User: My target is a bacterial SCP2 domain-containing protein, and my starting design is an antibody Fv. How does it sit?

Target: MKFSFLLYALKIKIQKAAKKSAEFKEHLKEKNFTLVIKTADGKRGRFFTFLNGDVISKKGDDTNANVSLIWKDADSAFKIMASGNNEETMKALQNGILKLEGDAQLALWFTGTIKMMMKA

Starting design: VH: EVKLEESGGGLVQAGGSMKLSCVASGFKFEEDYFNWVRQSPEKGLEWVAEILSKKYRSATHYAESVKGRFSISRDDSRSTVYLQMNNLRAEDTGIYYCTRHDGYTTPEDLYWGQGTSVTVSS VL: DIVLTQSPASLAVSPGQRATISCRPSESNSEYRIFLINWFQQKPGQPPKLLIYATSKLASGVPARFTGSGSGTDFSLNIHPMEEDDIAMYFCQQGLKPPKTFGGGTKLEIK

The two are predicted to dock like this:
Amino acid sequence: MKFSFLLYALKIKIQKAAKKSAEFKEHLKEKNFTLVIKTADGKRGRFFTFLNGDVISKKGDDTNANVSLIWKDADSAFKIMASGNNEETMKALQNGILKLEGDAQLALWFTGTIKMMMKA
Amino acid sequence: EVKLEESGGGLVQAGGSMKLSCVASGFKFEEDYFNWVRQSPEKGLEWVAEILSKKYRSATHYAESVKGRFSISRDDSRSTVYLQMNNLRAEDTGIYYCTRHDGYTTPEDLYWGQGTSVTVSS
Amino acid sequence: DIVLTQSPASLAVSPGQRATISCRPSESNSEYRIFLINWFQQKPGQPPKLLIYATSKLASGVPARFTGSGSGTDFSLNIHPMEEDDIAMYFCQQGLKPPKTFGGGTKLEIK
Repeated sequence: MKFSFLLYALKIKIQKAAKKSAEFKEHLKEKNFTLVIKTADGKRGRFFTFLNGDVISKKGDDTNANVSLIWKDADSAFKIMASGNNEETMKALQNGILKLEGDAQLALWFTGTIKMMMKA
Repeated sequence: EVKLEESGGGLVQAGGSMKLSCVASGFKFEEDYFNWVRQSPEKGLEWVAEILSKKYRSATHYAESVKGRFSISRDDSRSTVYLQMNNLRAEDTGIYYCTRHDGYTTPEDLYWGQGTSVTVSS
Repeated sequence: DIVLTQSPASLAVSPGQRATISCRPSESNSEYRIFLINWFQQKPGQPPKLLIYATSKLASGVPARFTGSGSGTDFSLNIHPMEEDDIAMYFCQQGLKPPKTFGGGTKLEIK
């Protein structure tokens, strides 16, 4: 529940930023792809489709995603994501609590996009 | 047992073309990610290109130094990765290794072939 | 691109002593310095061999005398005790932040 709500809030924040900032909207046009953030058991997740500056996002997995961020479980995901702590994210990657599959360049773009959004 | 065998290297004139092959065995080829990495005395080890698994649409990425000139591809039915190299330059000279890995949070380039030598003469 | 600066370029160590090799990722415009460093050993005429992954994790079949550590922009490979079999080139590598890049290498010799 906490994890799923955090992902929903992220969707809303991205969409609001795109409406408020022409620069952010132009940034979103740089890439067309789908990213999914999910738990390893497949029970929780949300995908984000970036297409021509628009963001579409729904609860669930997308088997055609270009890149997947896969958390071991929802509690770990929420704790680390809500903290915003880069050291905790690094430990999660190192220990396998967070896994990245697919196109790492798109994942890097996404994290940079979130940073840009938070500064705006 | 995992095994990667590169072939297709040799001597080529600057501006010429060459196609490298990497035959893979001993694992589920279609689930794996592959790279080409080259090594020269002047520049050391240099990542060249990657191709993702079939699940991720075999998406490709290239080092800036080869973008537009090199093309990586895979044939899952033959368990083979290719590197098409066009408009070759002297700085492309080196030993080209095929590498395999299964994700970005575990060891990248876990398995290396023995390499194939490419020499670009002016 | 992230430049990995290795030091020293060459190192001679007596058997039984400690060899330490440094790898320093360039500080890019990014405010976040998150790196997972791999270490490779390469003997003449052979491809590189993985020693350490994810900064500090020992690869399968690699002796425990190899250790990796570090964070931020300072990473190291430590070999203790040094053995004659450890004569090789050593490379660090990062791949979490594309494109993948390698250090320039360190030649390790017996003193």

Reply: The heavy chain covers the target's strand and loop around Glu101 and Gly102, and reaches the neighbouring stretch from Asn64 to Ser68. The light chain lies against target helices, meeting Met90, Gln94 and Gln105, among others. Numbering is sequential along each chain, and I mark antibody residues as heavy or light. Every structure here is modelled, and each effect on binding comes from a computed interface score rather than a measurement.

User: What happens with heavy tyrosine 56 to proline and light serine 56 to histidine?

Reply: This design is far inferior to the start by the score. Heavy Tyr56 had rested on target residues 65 to 67, Glu101 and Gly102, hydrogen bonding to Ser68 and Glu101, while light Ser56 only grazed target Gln94. No reliable pose emerges. Proline cannot supply those hydrogen bonds, though either mutation could be responsible.

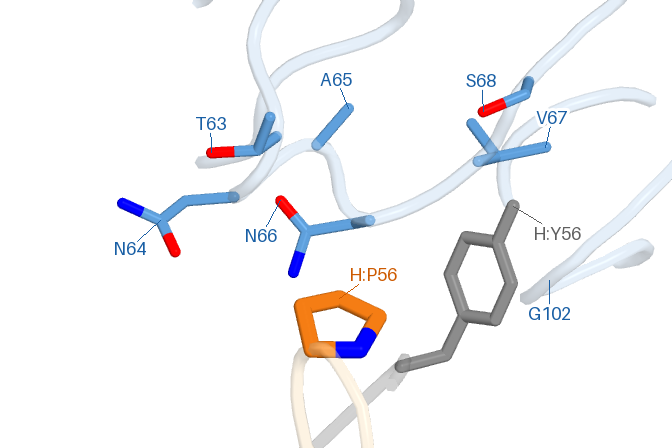
Heavy tyrosine 56 (gray) to proline (orange), overlaid on the earlier pose, with target residues 63 to 68 and Gly102 in blue. Dashes in these pictures mark polar contacts in a single prediction; the text counts only contacts that most of the models share.

User: And heavy tyrosine 33 to phenylalanine, heavy leucine 52 to proline and light glutamate 31 to aspartate?

Reply: By the score it is far inferior to the start, and its placement is uncertain. Phenylalanine lacks the hydroxyl of heavy Tyr33, which bonded to the target's Gly102 backbone. Proline may distort the loop where heavy Leu52 met target Gly102 and Asp103. Light Glu31 hardly reached target Lys119.

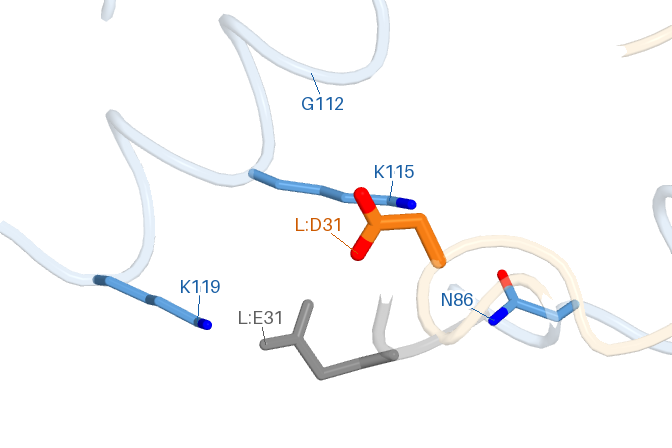
Light glutamate 31 to aspartate, overlaid on the earlier pose, with target Lys115 and Lys119.

User: What about heavy tyrosine 56 to leucine with light threonine 55 to arginine?

Reply: The pair scores as far inferior to the start, with no dependable pose. Leucine is hydrophobic but cannot reproduce the tyrosine's hydrogen bonds to target Ser68 and Glu101. Light Thr55 only brushed target Gln94, and a long, charged arginine there may add its own cost.

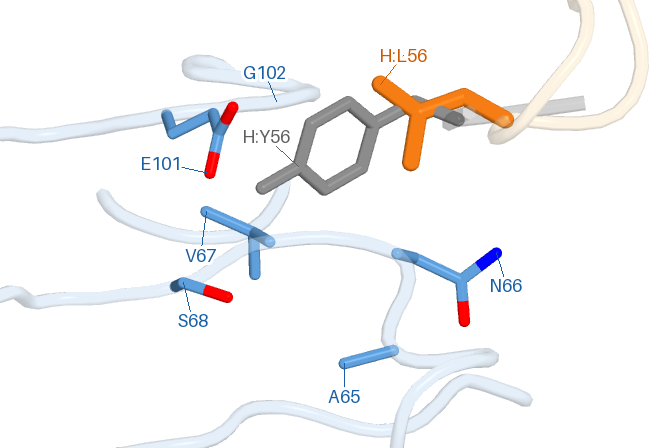
Heavy tyrosine 56 to leucine, with target Asn66, Ser68 and Glu101.

User: How do heavy tyrosine 33 to arginine and light proline 98 to glycine fare?

Reply: The design is inferior to the start by the score. Heavy Arg33 keeps the hydrogen bond to the target's Gly102 backbone but loses the packing there, and light Gly98 gives up most of proline's contact with target Gln105. Light Tyr32 gains target Thr111, apparently too little compensation.

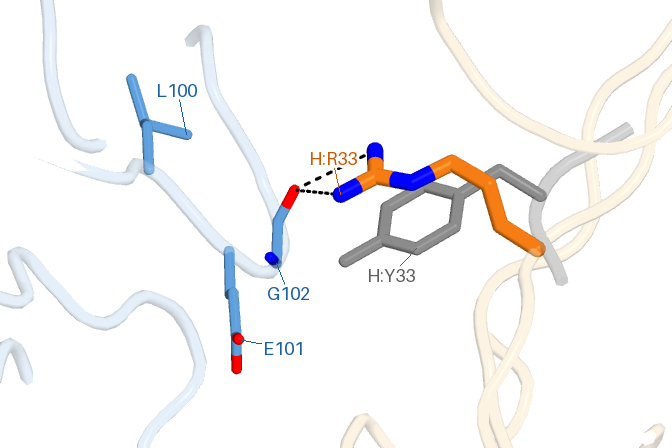
Heavy tyrosine 33 to arginine, with target Leu100, Glu101 and Gly102.

User: Suppose the heavy chain takes leucine 52 to methionine, arginine 57 to glutamate and tyrosine 104 to leucine.

Reply: That is far inferior to the start by the score. The original residues touched target Gly102 and Asp103, Asn64, and Leu100 and Ala104, respectively. Reversing a charge near an acidic patch of the target might hurt, but without a trustworthy pose the cause stays open.

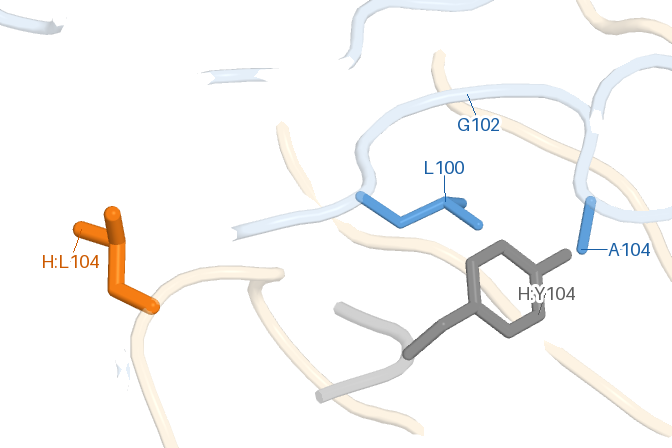
Heavy tyrosine 104 to leucine, overlaid on the earlier pose, with target Leu100, Gly102 and Ala104.

User: What of heavy leucine 52 to phenylalanine with heavy tyrosine 104 to isoleucine?

Reply: The score rates it inferior to the start. Heavy Phe52 keeps leucine's partners, but heavy Ile104 meets target Lys99 and Glu101 in place of Leu100 and Ala104, plausibly a poorer match for a nonpolar side chain. Heavy His61 also stops packing against target Asp103, and light Lys57 loses its bond to the target's Gln94 backbone.

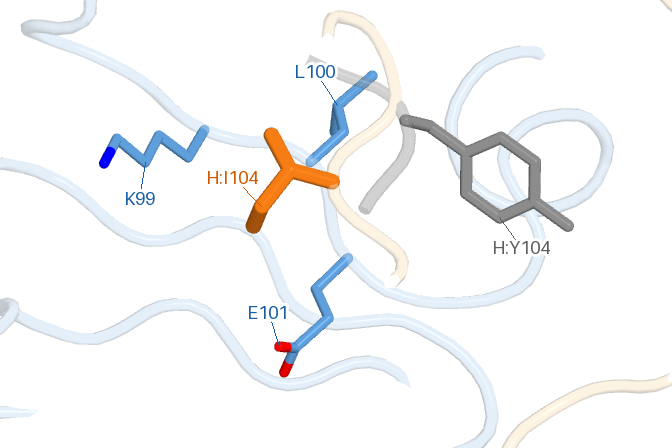
Heavy tyrosine 104 to isoleucine, the old binder overlaid on the new pose, with target Lys99, Leu100 and Glu101.

User: And light tyrosine 32 to phenylalanine with light leucine 96 to arginine?

Reply: It is inferior to the start by the score. Light Tyr32 lay against target Asn86 and Lys115, whereas phenylalanine finds no lasting contact, perhaps because the hydroxyl suited those polar neighbours. Light Arg96 reaches target Met90 and heavy Thr105 gains target Leu100, without making up the difference.

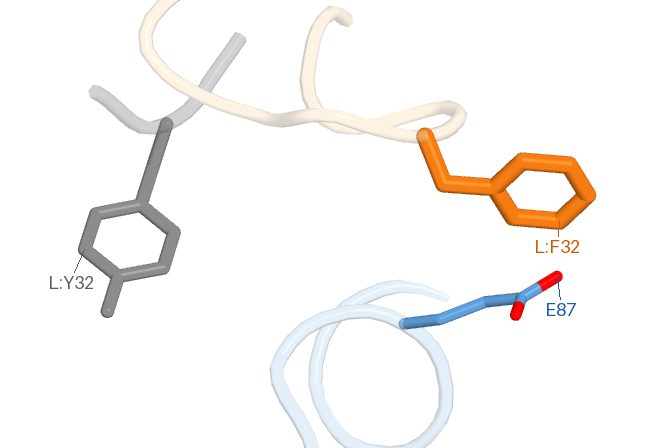
Light tyrosine 32 to phenylalanine, the old binder overlaid on the new pose, with target Glu87.

User: What comes of heavy tyrosine 104 to phenylalanine, light tyrosine 32 to arginine and light leucine 36 to histidine?

Reply: A design far inferior to the start by the score, with no clear placement. Heavy Tyr104 had touched target Leu100 and Ala104, light Tyr32 target Asn86 and Lys115, and light Leu36 target Gln94. Arginine might repel that lysine, but the mutations cannot be separated.

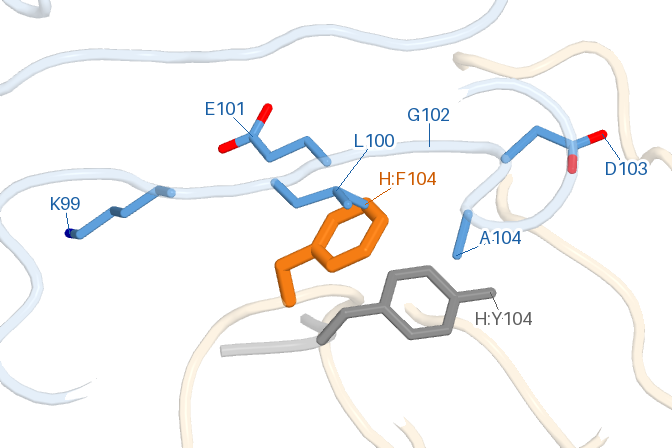
Heavy tyrosine 104 to phenylalanine, overlaid on the earlier pose, with target residues 99 to 104.

User: How about heavy tyrosine 33 to glutamate, heavy tyrosine 56 to phenylalanine and light glutamate 31 to glutamine?

Reply: Against the start, it is far inferior by the score, and the pose is unresolved. Heavy Glu33 would bring negative charge near target Glu101, and heavy Phe56 has no hydroxyl to offer target Ser68 or Glu101. Both are plausible costs, while light Glu31 had little contact to lose.

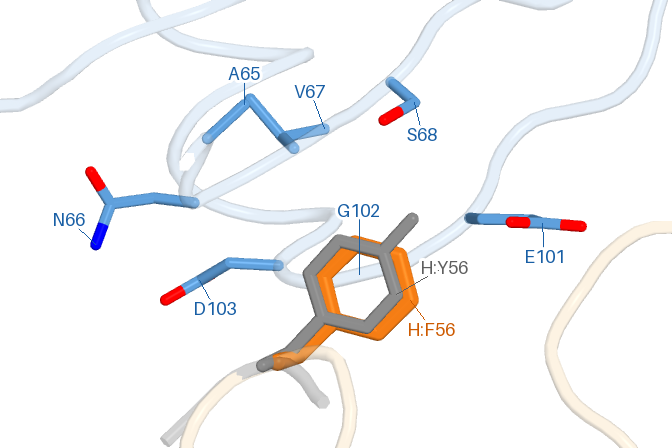
Heavy tyrosine 56 to phenylalanine, overlaid on the earlier pose, with target Ser68, Glu101 and Gly102.

User: And heavy tyrosine 56 to lysine with light tyrosine 32 to arginine?

Reply: This is far inferior to the start by the score. Flexible, charged side chains replace rings that rested near target Val67 and Lys115, respectively. Both contact patches may suffer, but there is no credible pose to confirm it.

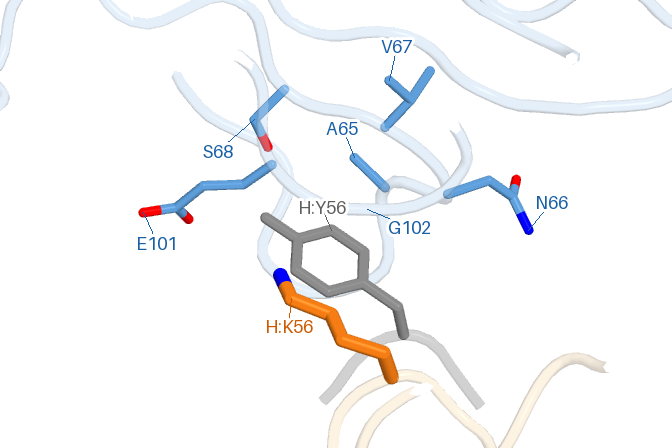
Heavy tyrosine 56 to lysine, overlaid on the earlier pose, with target Asn66, Val67 and Glu101.

User: What do light arginine 33 to phenylalanine and light isoleucine 34 to phenylalanine give?

Reply: The result is superior by the score and becomes the best design so far. Light Arg33 had no stable partner, but phenylalanine there meets target Thr111, and light Phe34 retains the contact with target Met90. Light Ala54 now packs against target Gln94, although light Lys57 loses its bond there and heavy His61 its packing on target Asp103. The rings probably cover the helical surface better, and both carry forward.

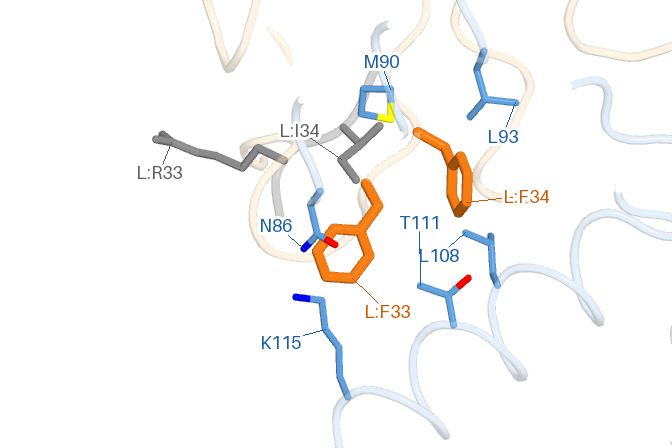
Light arginine 33 and isoleucine 34 to phenylalanine, the old binder overlaid on the new pose, with target Met90, Leu108 and Thr111.

User: From there, what about light phenylalanine 35 to isoleucine and light proline 98 to leucine?

Reply: By the score this design is far superior, so both mutations stay. Light Leu98 still rests on target Gln105 and adds a backbone hydrogen bond to it, as does light Leu96. Proline has no backbone NH, so replacing it may enable this arrangement. Light Ile35 makes no steady contact where phenylalanine skimmed target Met90, but could help indirectly. Light Phe33 also gains target Met90, and heavy Tyr104 bonds to the target's Gly102 backbone.

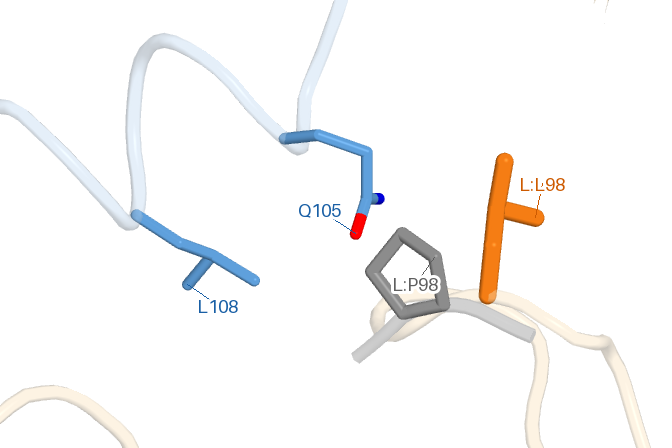
Light proline 98 to leucine, with target Gln105 and Leu108.

User: And heavy tyrosine 56 to isoleucine with light leucine 98 to arginine?

Reply: It is far inferior by the score to the best design so far. Light Arg98 keeps the contacts with target Gln105 and adds a salt bridge to Asp103. Heavy Ile56, however, touches only target Asn66 and Gly102, losing the bonds to Ser68 and Glu101. Heavy Leu52 and heavy Tyr104 shed contacts too, suggesting that a looser heavy chain outweighs the new charge pair.

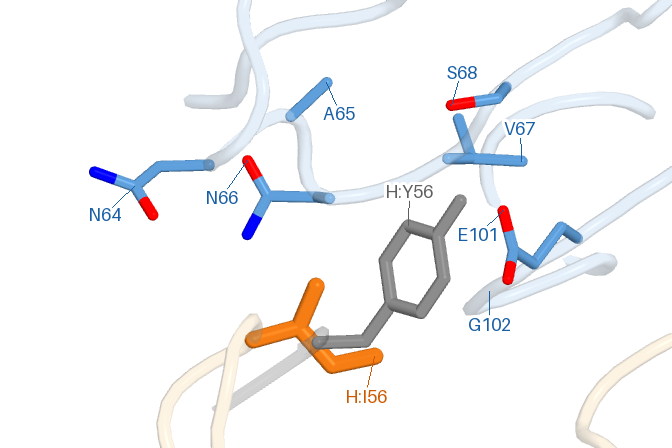
Heavy tyrosine 56 to isoleucine, with target Asn66, Ser68, Glu101 and Gly102.

User: What if the heavy chain takes serine 53 to arginine, tyrosine 104 to valine and threonine 106 to arginine?

Reply: That is superior by the score, and all three join the best design so far. Heavy Arg53 forms a salt bridge with target Glu101, where serine had no partner. Heavy Arg106 bonds to the target's Gln94 backbone and lies along Asn95 and Gly96, whereas threonine merely grazed Lys99. Heavy Val104 keeps target Leu100, trading Ala104 and the Gly102 bond for Glu101. That glutamate also gains a bond from heavy Tyr33 while losing those from heavy Lys55 and heavy Tyr56. The arginines' reach may explain the gain, though no mutation is isolated.

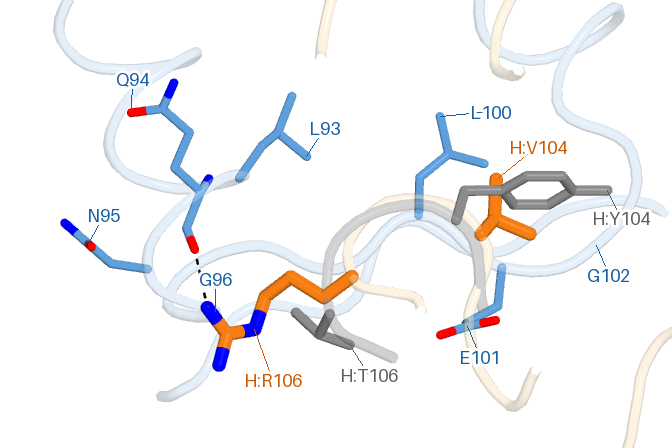
Heavy tyrosine 104 to valine and threonine 106 to arginine, with target Gln94, Asn95, Leu100 and Glu101.

User: How about leucine 52 to isoleucine, tyrosine 56 to asparagine and glycine 103 to aspartate, all heavy?

Reply: The score is about level with the best design so far, so these are not kept. Heavy Ile52 preserves leucine's contacts. Heavy Asn56 covers less than tyrosine but bonds to the target's Ala65 backbone, and heavy Asp103 adds a salt bridge to target Lys99. A close approach between heavy Lys55 and target Lys38, both positive, also disappears. These gains may offset lost packing, and the tyrosine may matter less once heavy Arg53 holds target Glu101.

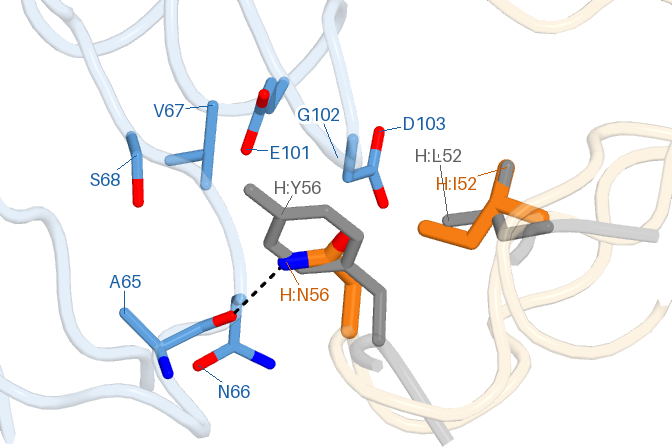
Heavy tyrosine 56 to asparagine and leucine 52 to isoleucine, with target Ala65, Asn66, Gly102 and Asp103.

User: And heavy aspartate 102 to tyrosine with light tyrosine 32 to leucine?

Reply: The score makes it inferior to the best design so far. Heavy Asp102 scarcely met target Glu101, and tyrosine finds no steady partner. Light Leu32 touches target Lys115 instead of Gly112. Heavy Arg106 loses its hold on target Gln94 and Asn95, possibly because its loop shifts.

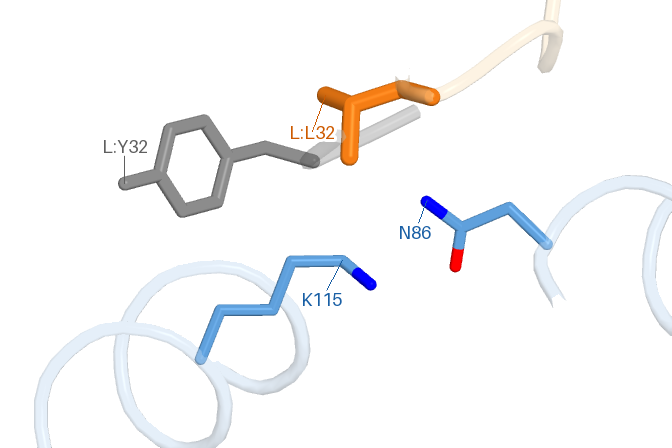
Light tyrosine 32 to leucine, the old binder overlaid on the new pose, with target Asn86 and Lys115.

User: What about heavy tyrosine 33 to asparagine, heavy threonine 105 to arginine and light leucine 36 to tyrosine?

Reply: Compared with the best design so far, it is inferior by the score. Heavy Asn33 loses tyrosine's bonds to target Glu101 and Gly102, probably for lack of reach. Heavy Arg105 leaves target Leu93 and Leu100 for Glu101, while light Tyr36 stays on target Gln94. Heavy Lys55 and heavy Tyr56 regain their bonds to target Glu101, but heavy Arg106 lets go of target Gln94 and Asn95.

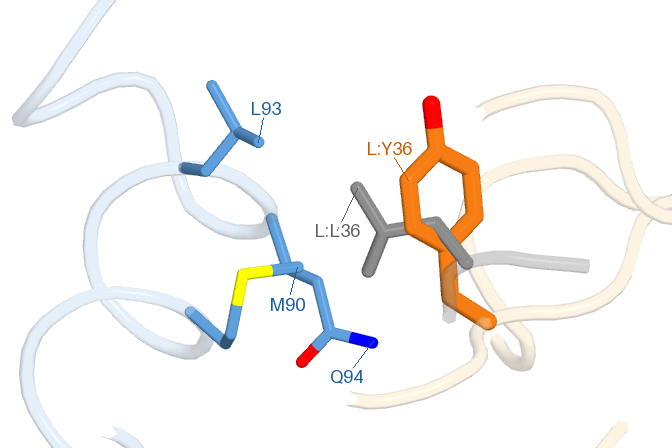
Light leucine 36 to tyrosine, with target Met90, Leu93 and Gln94.

User: Which design is best overall?

Reply: The one with heavy Arg53, Val104 and Arg106 and light Phe33, Phe34, Ile35 and Leu98. It is far superior to the start by the score, and its interface is predicted with confidence.

Final design: VH: EVKLEESGGGLVQAGGSMKLSCVASGFKFEEDYFNWVRQSPEKGLEWVAEILRKKYRSATHYAESVKGRFSISRDDSRSTVYLQMNNLRAEDTGIYYCTRHDGVTRPEDLYWGQGTSVTVSS VL: DIVLTQSPASLAVSPGQRATISCRPSESNSEYFFILINWFQQKPGQPPKLLIYATSKLASGVPARFTGSGSGTDFSLNIHPMEEDDIAMYFCQQGLKLPKTFGGGTKLEIK

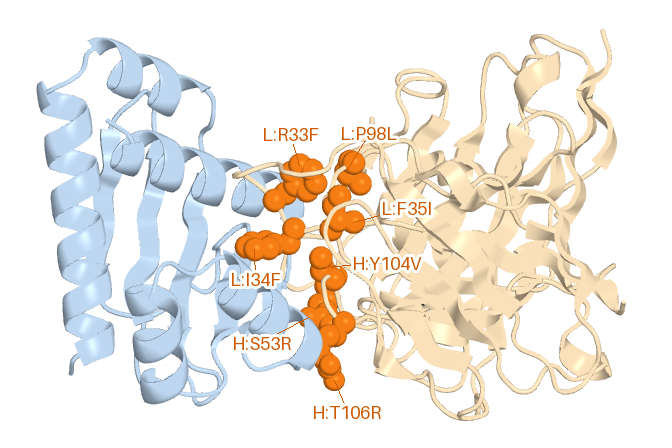
The whole final complex, target in pale blue and binder in pale orange, with side chains that differ from the start as orange spheres.

User: So what does this target want from a binder?

Reply: The predictions favor polar partners around target Glu101 and Gly102, supplied by heavy Arg53 and heavy Tyr33. Compact heavy Val104 and Thr105 fit against target Leu100, while the long heavy Arg106 reaches the target's Gln94 backbone. Heavy Tyr56 links the target's Ser68 and Glu101 strands; the only design to replace it without a predicted loss uses asparagine, alongside other mutations.

On the helices, they favor aromatic light Phe33 and Phe34, which end up covering target Leu108, Met90 and Leu93, and a backbone at light 96 and 98 that can hydrogen bond to target Gln105.

They argue against proline in the heavy 52 to 56 loop and against giving up heavy Tyr33 or light Tyr32. Since every design combines mutations, these preferences for single positions remain inferences.